# Editing a nanobody against a bacterial winged helix-turn-helix domain-containing protein

Target sequence: MADEIKSGESAAHWTFLTNHAHVLVCLSKGHHDTLREVAQCVGITERAVQRIVADLEAANIITREREGRRNTYQVNPSAHLRHDLEAHKTVGDLMEMVRMGEPSEN

Starting nanobody binder, numbered sequentially along the chain: QVQLVETGGGLVQAGGSLRLSCAASGSTLSRLVFGWFRQAPGKEREFVATITWSGGSTYYADSVKGRFTISRDNGKNMVYLQMHSLKPEDTAIYYCAATRKIFLSRPREADYWGQGTQVTVSS

The predicted pose of the binder on its target:
Amino acid sequence: MADEIKSGESAAHWTFLTNHAHVLVCLSKGHHDTLREVAQCVGITERAVQRIVADLEAANIITREREGRRNTYQVNPSAHLRHDLEAHKTVGDLMEMVRMGEPSEN
Amino acid sequence: QVQLVETGGGLVQAGGSLRLSCAASGSTLSRLVFGWFRQAPGKEREFVATITWSGGSTYYADSVKGRFTISRDNGKNMVYLQMHSLKPEDTAIYYCAATRKIFLSRPREADYWGQGTQVTVSS
């Protein structure tokens, strides 16, 4: 019930990007975040992150890679965005757009 | 630790081509995302290109798309930057960089840097 209720999401509380994009951004900030850490970063449940990761993996936006004794994800920055209005742009373009406001340090 | 050594820089006429190489050595070279950055005199270090640790996916700065190609040979721990249609604006010190993060497009994301190789494009 609570996880599926969209309380507080009236016209005054919405974002331009979906949680699929938010998961990608959170993954790009850390080394090898757990699903719990990604959920905390995005502000959604672990179950919702699992579904989003499955979507991203099925669409080849991310791939599962082995690192030592555990799995991590590799992003595919050359993958194209999925809506016709944005399909000329890539996942790499999306990640750069969101990260443009971050501090630049040499 | 990881060491990166660039080679292949030099003087070339506008319209020409160069290939830069980056040899990676040290321990724990798996899962490194590599990239090339460049720094022109009086400017900040800027992103050029990056390649995933599998080598299966790449990303380029708009200013070099269609002219530059990043590639890697994981068996030799080599990363390459093939440059074509060079312009005087491409004159810079080119740096090989690597990170253990999943994406490398900003200098602060790099964990390791090479010493750089000079590319000079004459008009």
């Amino acid at each position: 019930m609570a996880d599926e209720i969209k309380s507080g999401e009236s016209a005054a509380h919405w974002t331009f990007l979906t949680n699929h994009a938010h998961v990608l951004v959170c993954l790009s900030k850390g080394h090898h975040d757990t699903l719990r850490e990604v959920a905390q970063c995005v502000g959604i449940t672990e179950r919702a992150v699992q579904r989003i990761v499955a979507d991203l993996e099925a669409a080849n936006i991310i791939t599962r890679e082995r690192e030592g004794r555990r799995n991590t994800y590799q992003v595919n920055p050359s993958a194209h965005l999925r809506h016709d209005l944005e399909a000329h742009k890539t996942v790499g373009d999306l990640m750069e757009m969101v990260r443009m406001g971050e501090p630049s340090e040499n | 630790q990881v060491q990166l050594v660039e080679t292949g820089g030099g003087l070339v006429q506008a319209g020409g081509s160069l290939r830069l190489s980056c040899a990676a050595s040290g321990s724990t070279l798996s899962r490194l995302v590599f990239g090339w950055f460049r720094q022109a005199p009086g400017k900040e270090r800027e992103f050029v290109a990056t390649i995933t640790w599998s080598g299966g996916s790449t990303y380029y700065a708009d200013s070099v798309k269609g002219r530059f190609t990043i590639s890697r040979d994981n068996g030799k721990n080599m990363v390459y930057l093939q440059m074509h249609s060079l312009k005087p604006e491409d004159t810079a010190i080119y740096y090989c960089a690597a990170t253990r993060k999943i994406f490398l497009s900003r200098p602060r994301e790099a964990d390791y840097w090479g010493q750089g190789t000079q590319v000079t494009v004459s008009s």

All structures and binding effects here are computed, and none is measured.

## 1. How should a binder with Thr52→Val and Ser57→Tyr rank against the starting design?

It is predicted to rank level, so the start remains the incumbent. In CDR2, Val52 keeps threonine's packing against target Gln74 but loses Pro77. Tyr57 still rests on target Asn76 and Pro77, without serine's hydrogen bonds to Asn76 and Ser78. Binder Trp53 also loses contacts, and it is unclear why these losses cost so little.

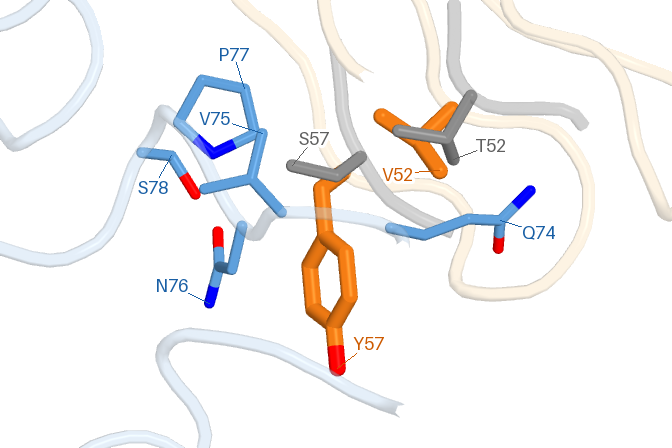
Ser57→Tyr and Thr52→Val beside target Gln74 to Ser78, with old side chains gray, new ones orange and target residues blue. Dashes in these pictures mark polar contacts in a single prediction; the text follows the consensus of the predictions, so the two can differ.

## 2. Do Thr52→Pro and Arg108→Lys enhance affinity, reduce it or leave it unchanged?

They reduce predicted affinity, and no reliable pose emerges. Thr52 lay against target Gln74 and Pro77, while Arg108 in CDR3 formed a salt bridge with target Glu102. Proline may distort CDR2, or lysine may replace arginine poorly; the pair cannot tell us which.

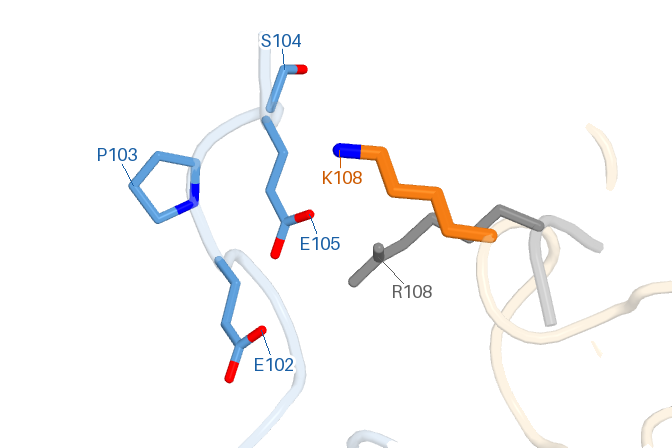
Arg108→Lys beside target Glu102 to Glu105.

## 3. Would Lys101→Arg bind better or worse than the incumbent?

Better, by prediction, and it becomes the incumbent. Lys101 in CDR3 only grazed target Lys29, Gly30 and His31. Arginine hydrogen-bonds to the Lys29 backbone and packs against His31, while binder Arg106 gains contact with target Met100. The charge is unchanged, so arginine's longer reach and broad, flat tip probably account for the gain.

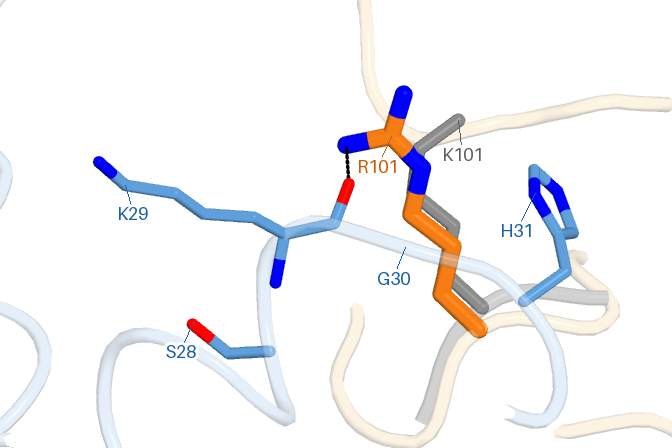
Lys101→Arg beside target Ser28 to His31.

## 4. Where should Trp53→Phe with Arg106→Tyr rank?

Below the incumbent in predicted binding. Phe53 still touches target Gln74 but loses a hydrogen bond to it, along with tryptophan's packing on Tyr73. Tyr106 removes a positive charge near target Arg99 and bonds to the Arg99 and Met100 backbones. However, binder Arg101 loses its new contacts, so the combined losses may outweigh these gains.

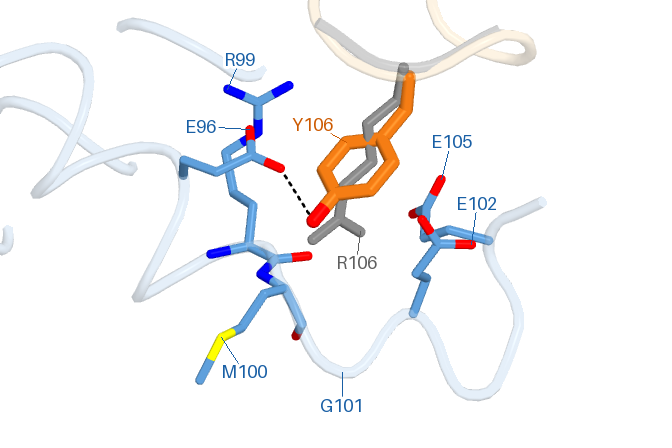
Arg106→Tyr among target Glu96, Arg99, Met100 and Glu102.

## 5. What do Thr99→Trp and Arg100→Ile do to affinity?

They sharply reduce predicted affinity, leaving no dependable pose. Both original CDR3 residues only brushed the target around His31, so lost contacts explain little. Bulky, hydrophobic replacements might instead disturb the shape of the binder's loop.

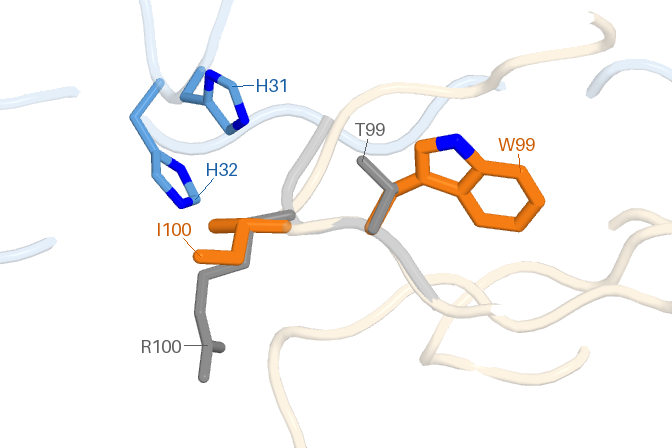
Arg100→Ile and Thr99→Trp near target His31 and His32, with the variant laid onto the earlier pose.

## 6. Would Ile102→Asn bind better or worse?

Neither: predicted binding is about the same, and the incumbent stays. Ile102 in CDR3 packed against target Leu27, Ser28, Tyr73 and Val75. Asparagine trades that for a hydrogen bond to the Leu27 backbone. With other contacts shifting too, this partly hydrophobic patch seems to accept a neutral polar group that finds a partner.

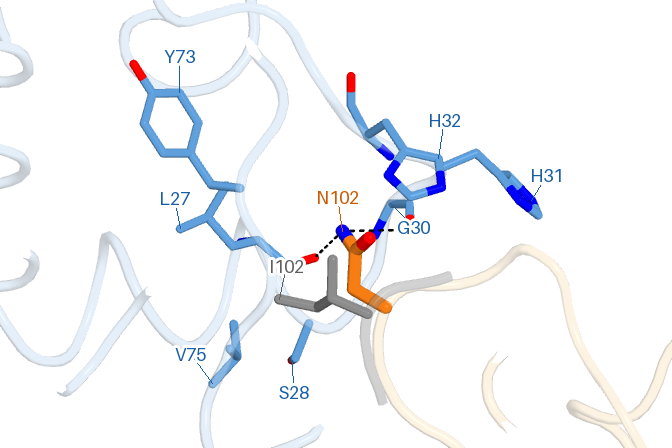
Ile102→Asn among target Leu27, Ser28, Tyr73 and Val75.

## 7. How should Thr52→Asn with Trp53→Arg rank?

Above the incumbent in predicted binding, so both edits carry forward. Asn52 keeps threonine's contact with target Gln74 and replaces packing on Pro77 with hydrogen bonds to Asn76 and the Val75 backbone. Arg53 gives up tryptophan's packing but forms a salt bridge with target Glu65, bonds to the Tyr73 backbone and keeps the backbone bond to Gln74. These target strands appear to reward well-placed polar partners, though neither edit can be credited alone.

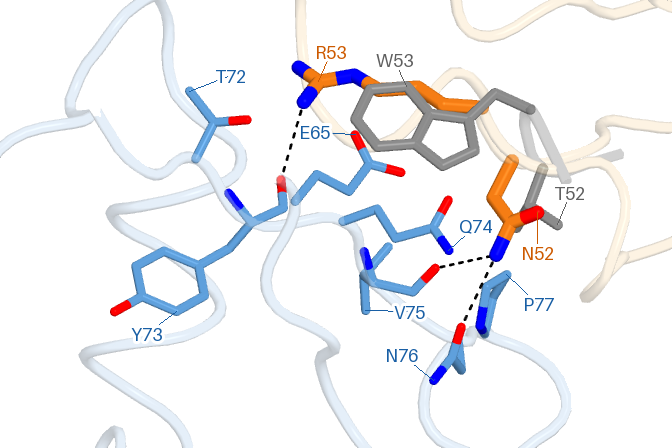
Trp53→Arg and Thr52→Asn beside target Glu65 and Tyr73 to Pro77.

## 8. Are Arg106→Ser and Arg108→Tyr affinity-enhancing, reducing or neutral?

Strongly affinity-reducing in the prediction, with no trustworthy pose. Arg106 formed a salt bridge with target Glu96 and packed against Arg99, while Arg108 lay on target Glu102. Removing both positive charges plausibly weakens CDR3's hold on this glutamate-rich stretch.

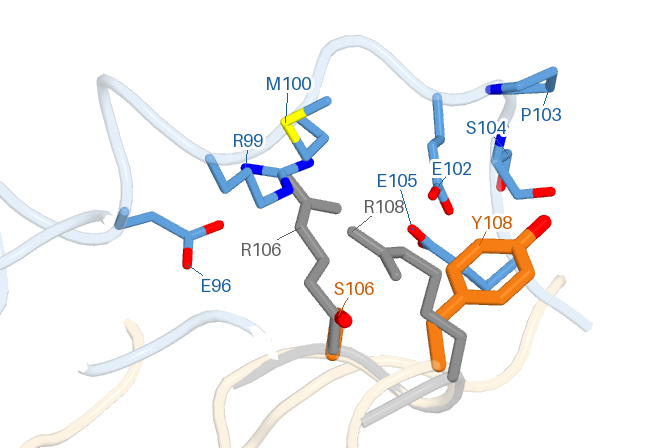
Arg108→Tyr and Arg106→Ser near target Glu96, Arg99 and Glu102, with the variant laid onto the earlier pose.

## 9. Would Ser54→Ile with Ser57→Trp bind better or worse?

Much worse, as modelled, and the pose becomes uncertain. These CDR2 serines hydrogen-bonded to target Gln74 and Ser78, respectively. The replacements remove both hydroxyls and add bulk. Tyr57 was tolerated in round 1, so suspicion falls on Ile54 or the larger tryptophan ring.

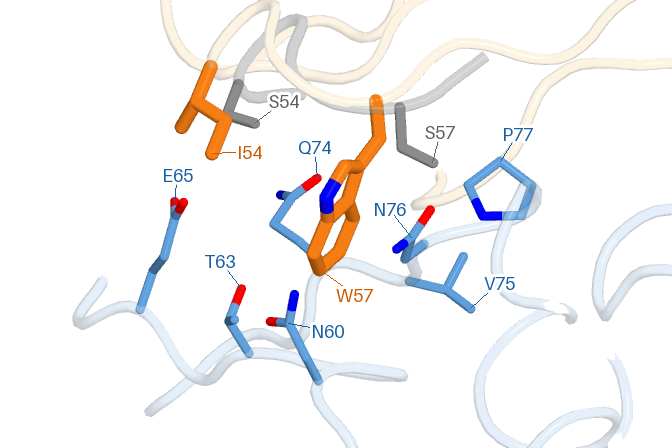
Ser57→Trp and Ser54→Ile beside target Glu65 and Gln74 to Pro77.

## 10. Where should Arg101→Lys with Ile102→Lys rank?

Far below the incumbent in predicted binding, without a reliable pose. Arg101 by now only skims target Ser28 to Gly30, but Ile102 packs against target Leu27, Ser28 and Val75. A charge may suit that patch less well than neutral asparagine did, although undoing round 3 could also contribute.

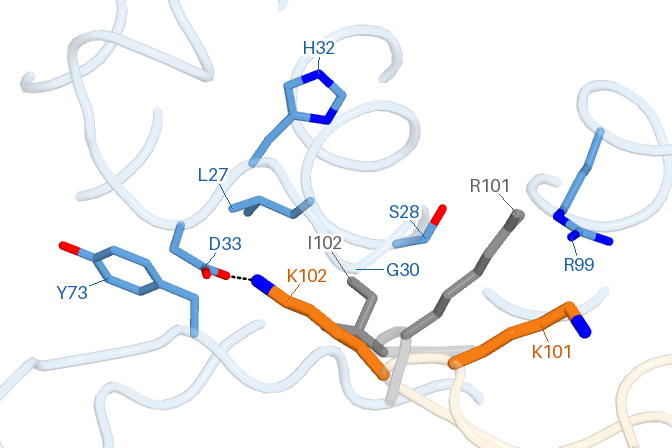
Ile102→Lys and Arg101→Lys near target Leu27, Ser28, Gly30 and Tyr73.

## 11. How do Phe103→Tyr and Pro107→Leu affect affinity?

Predicted affinity falls steeply, and no convincing pose remains. Phe103 in CDR3 nestled among target Val75, Pro77, Gly92 and Met95, a largely nonpolar site that may not accommodate a hydroxyl. Pro107 had no lasting target contact, but replacing it could loosen the loop.

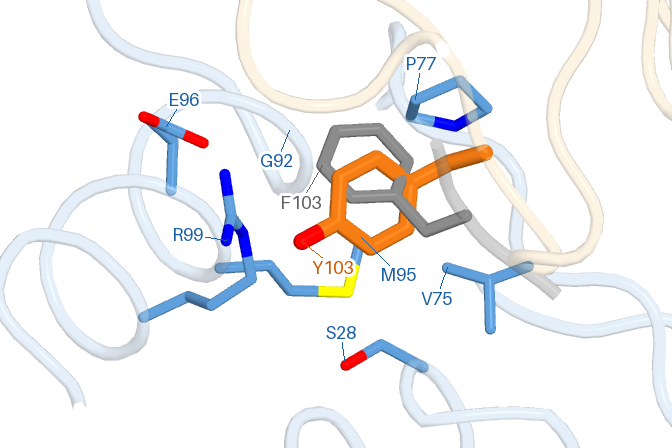
Phe103→Tyr among target Val75, Pro77, Gly92 and Met95.

## 12. Would Arg108→Tyr alone bind better or worse?

Far worse, by prediction, with no dependable pose. Arg108 only packed against target Glu102, which hardly explains so large an effect. Its charge may help position CDR3 in this incumbent.

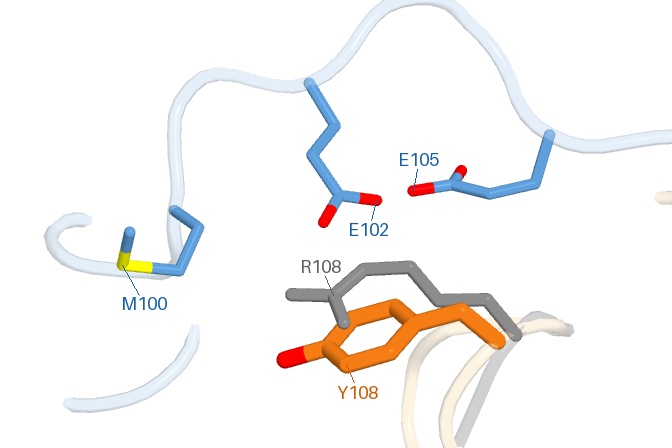
Arg108→Tyr near target Met100, Glu102 and Glu105, with the variant laid onto the earlier pose.

## 13. How should Arg106→Ser alone rank?

Far below the incumbent in predicted binding, again without a settled pose. Short, neutral serine cannot reproduce arginine's salt bridge with target Glu96 and is unlikely to match its packing on Arg99. Either half of round 8 is therefore enough for a large predicted loss.

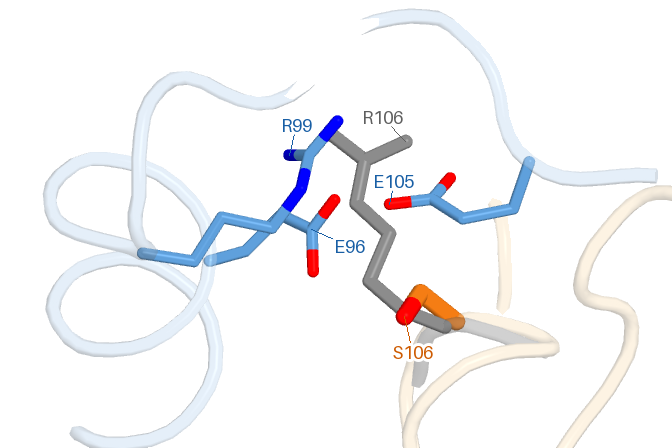
Arg106→Ser near target Glu96 and Arg99, with the variant laid onto the earlier pose.

## 14. Do Thr58→Gly and Ile102→Asn raise affinity, lower it or neither?

They raise predicted affinity, and both join the incumbent. Thr58 in CDR2 hardly reached target Pro77 and Ser78, whereas Gly58 makes a backbone-to-backbone hydrogen bond with Ser78, perhaps through added flexibility. Asn102 loses isoleucine's contacts with target Ser28 and Val75 but packs on Leu27 and bonds to its backbone. Asparagine alone was neutral earlier, which hints at glycine's contribution, but the surrounding binder has since changed.

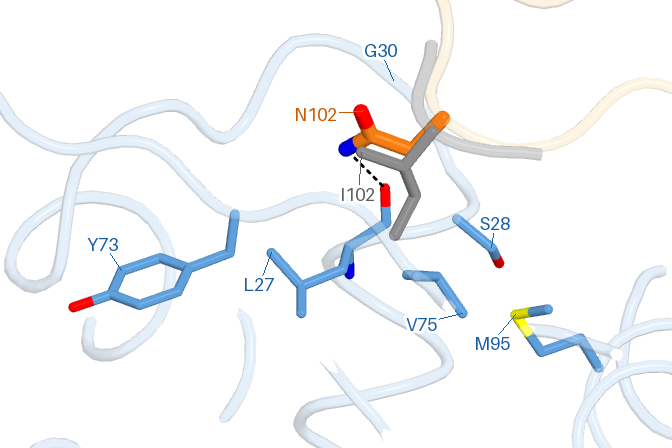
Ile102→Asn among target Leu27, Ser28, Gly30 and Val75.

## 15. Would Arg106→Ser with Arg108→Tyr bind better or worse than this incumbent?

Much worse, as computed. Ser106 makes no lasting contact, forfeiting arginine's salt bridge with target Glu96 and its bond to the Arg99 backbone. Binder Ser105 also loses its hydrogen bond to Glu96. Tyr108 packs on target Arg99, where arginine had only grazed Glu102 and Pro103, but this apparently cannot make up for releasing Glu96.

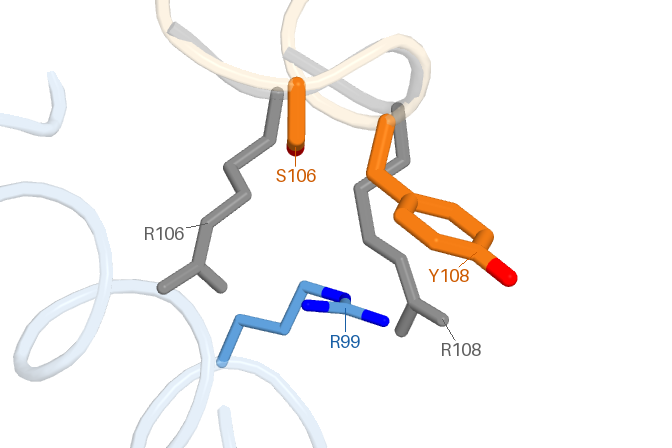
Arg106→Ser and Arg108→Tyr near target Arg99, with the old binder laid onto the new pose.

## 16. Where should Leu104→Phe with Arg108→Tyr rank?

Above the incumbent in predicted binding, and both edits are kept. Leu104 in CDR3 had no stable contact, and phenylalanine only brushes target Arg99. Tyr108 replaces arginine's glancing contacts with a hydrogen bond to the target's Met100 backbone and packing on Glu105. Binder Asn102 gains bonds to target Gly30. Since Tyr108 alone fared badly in round 12, its value seems to depend on context, perhaps on Phe104 or the round 14 edits.

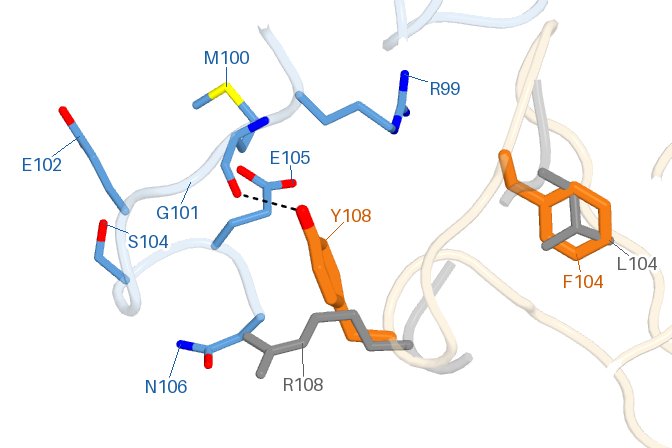
Arg108→Tyr and Leu104→Phe beside target Arg99, Met100 and Glu105.

## 17. What do Asn52→Ser and Ser105→Ala do to affinity?

They greatly reduce predicted affinity. Ser52 still touches target Gln74 but loses asparagine's hydrogen bonds to Val75 and Asn76, probably because it is too short. Ala105 rests against target Glu96 without the hydroxyl that bonded to it. Both CDR2 and CDR3 lose polar links, so the cost cannot be assigned to one edit.

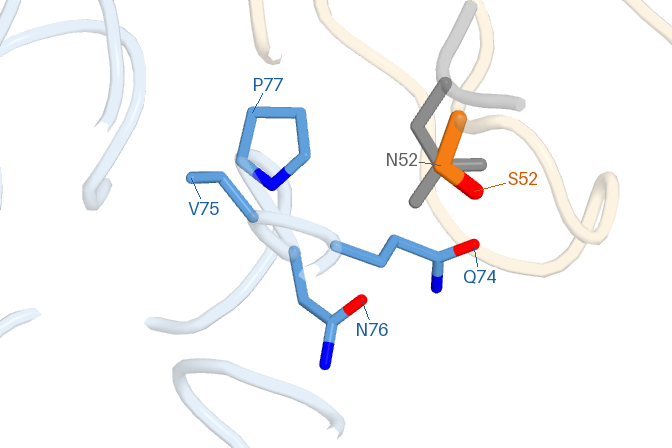
Asn52→Ser beside target Gln74 to Pro77.

## Which design is best, and what does this target want?

The round 16 design is best overall, with a confidently modelled interface and far better predicted binding than the start. It carries Thr52→Asn, Trp53→Arg, Thr58→Gly, Lys101→Arg, Ile102→Asn, Leu104→Phe and Arg108→Tyr.

Final sequence: QVQLVETGGGLVQAGGSLRLSCAASGSTLSRLVFGWFRQAPGKEREFVATINRSGGSGYYADSVKGRFTISRDNGKNMVYLQMHSLKPEDTAIYYCAATRRNFFSRPYEADYWGQGTQVTVSS

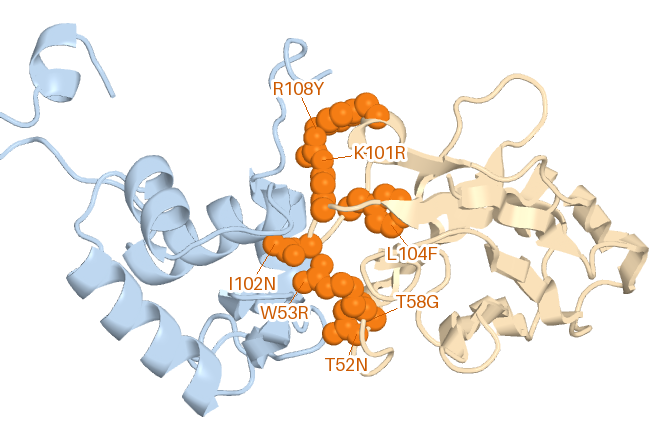
The whole final complex, with the target pale blue, the binder pale orange and side chains that differ from the start as orange spheres.

In CDR2, the predictions favor polar groups matched to the target's strands and adjoining loop: Asn52 for target Val75 and Asn76, Arg53 for Glu65, and serines at 54 and 57 for Gln74 and Ser78. Flexible Gly58 may help. Binder Tyr59, never edited, packs on target Pro77 and hydrogen-bonds to Asp93.

In CDR3, they favor arginine at 101, an uncharged residue at 102 beside target Leu27, and nonpolar Phe103 against target Pro77 and Met95. Target Glu96 appears to be an anchor, held by the hydroxyl of Ser105 and the charge of Arg106, while binder Glu109 pairs with target Arg99. Tyr108 is favored only in the later design, alongside Phe104.

The clearest edit to avoid is Arg106→Ser. Evidence from paired edits also cautions against Pro52, Lys102, Tyr103, bulky hydrophobic groups at 54, 99 or 100, and removing the hydrogen bonds at 52 and 105 together.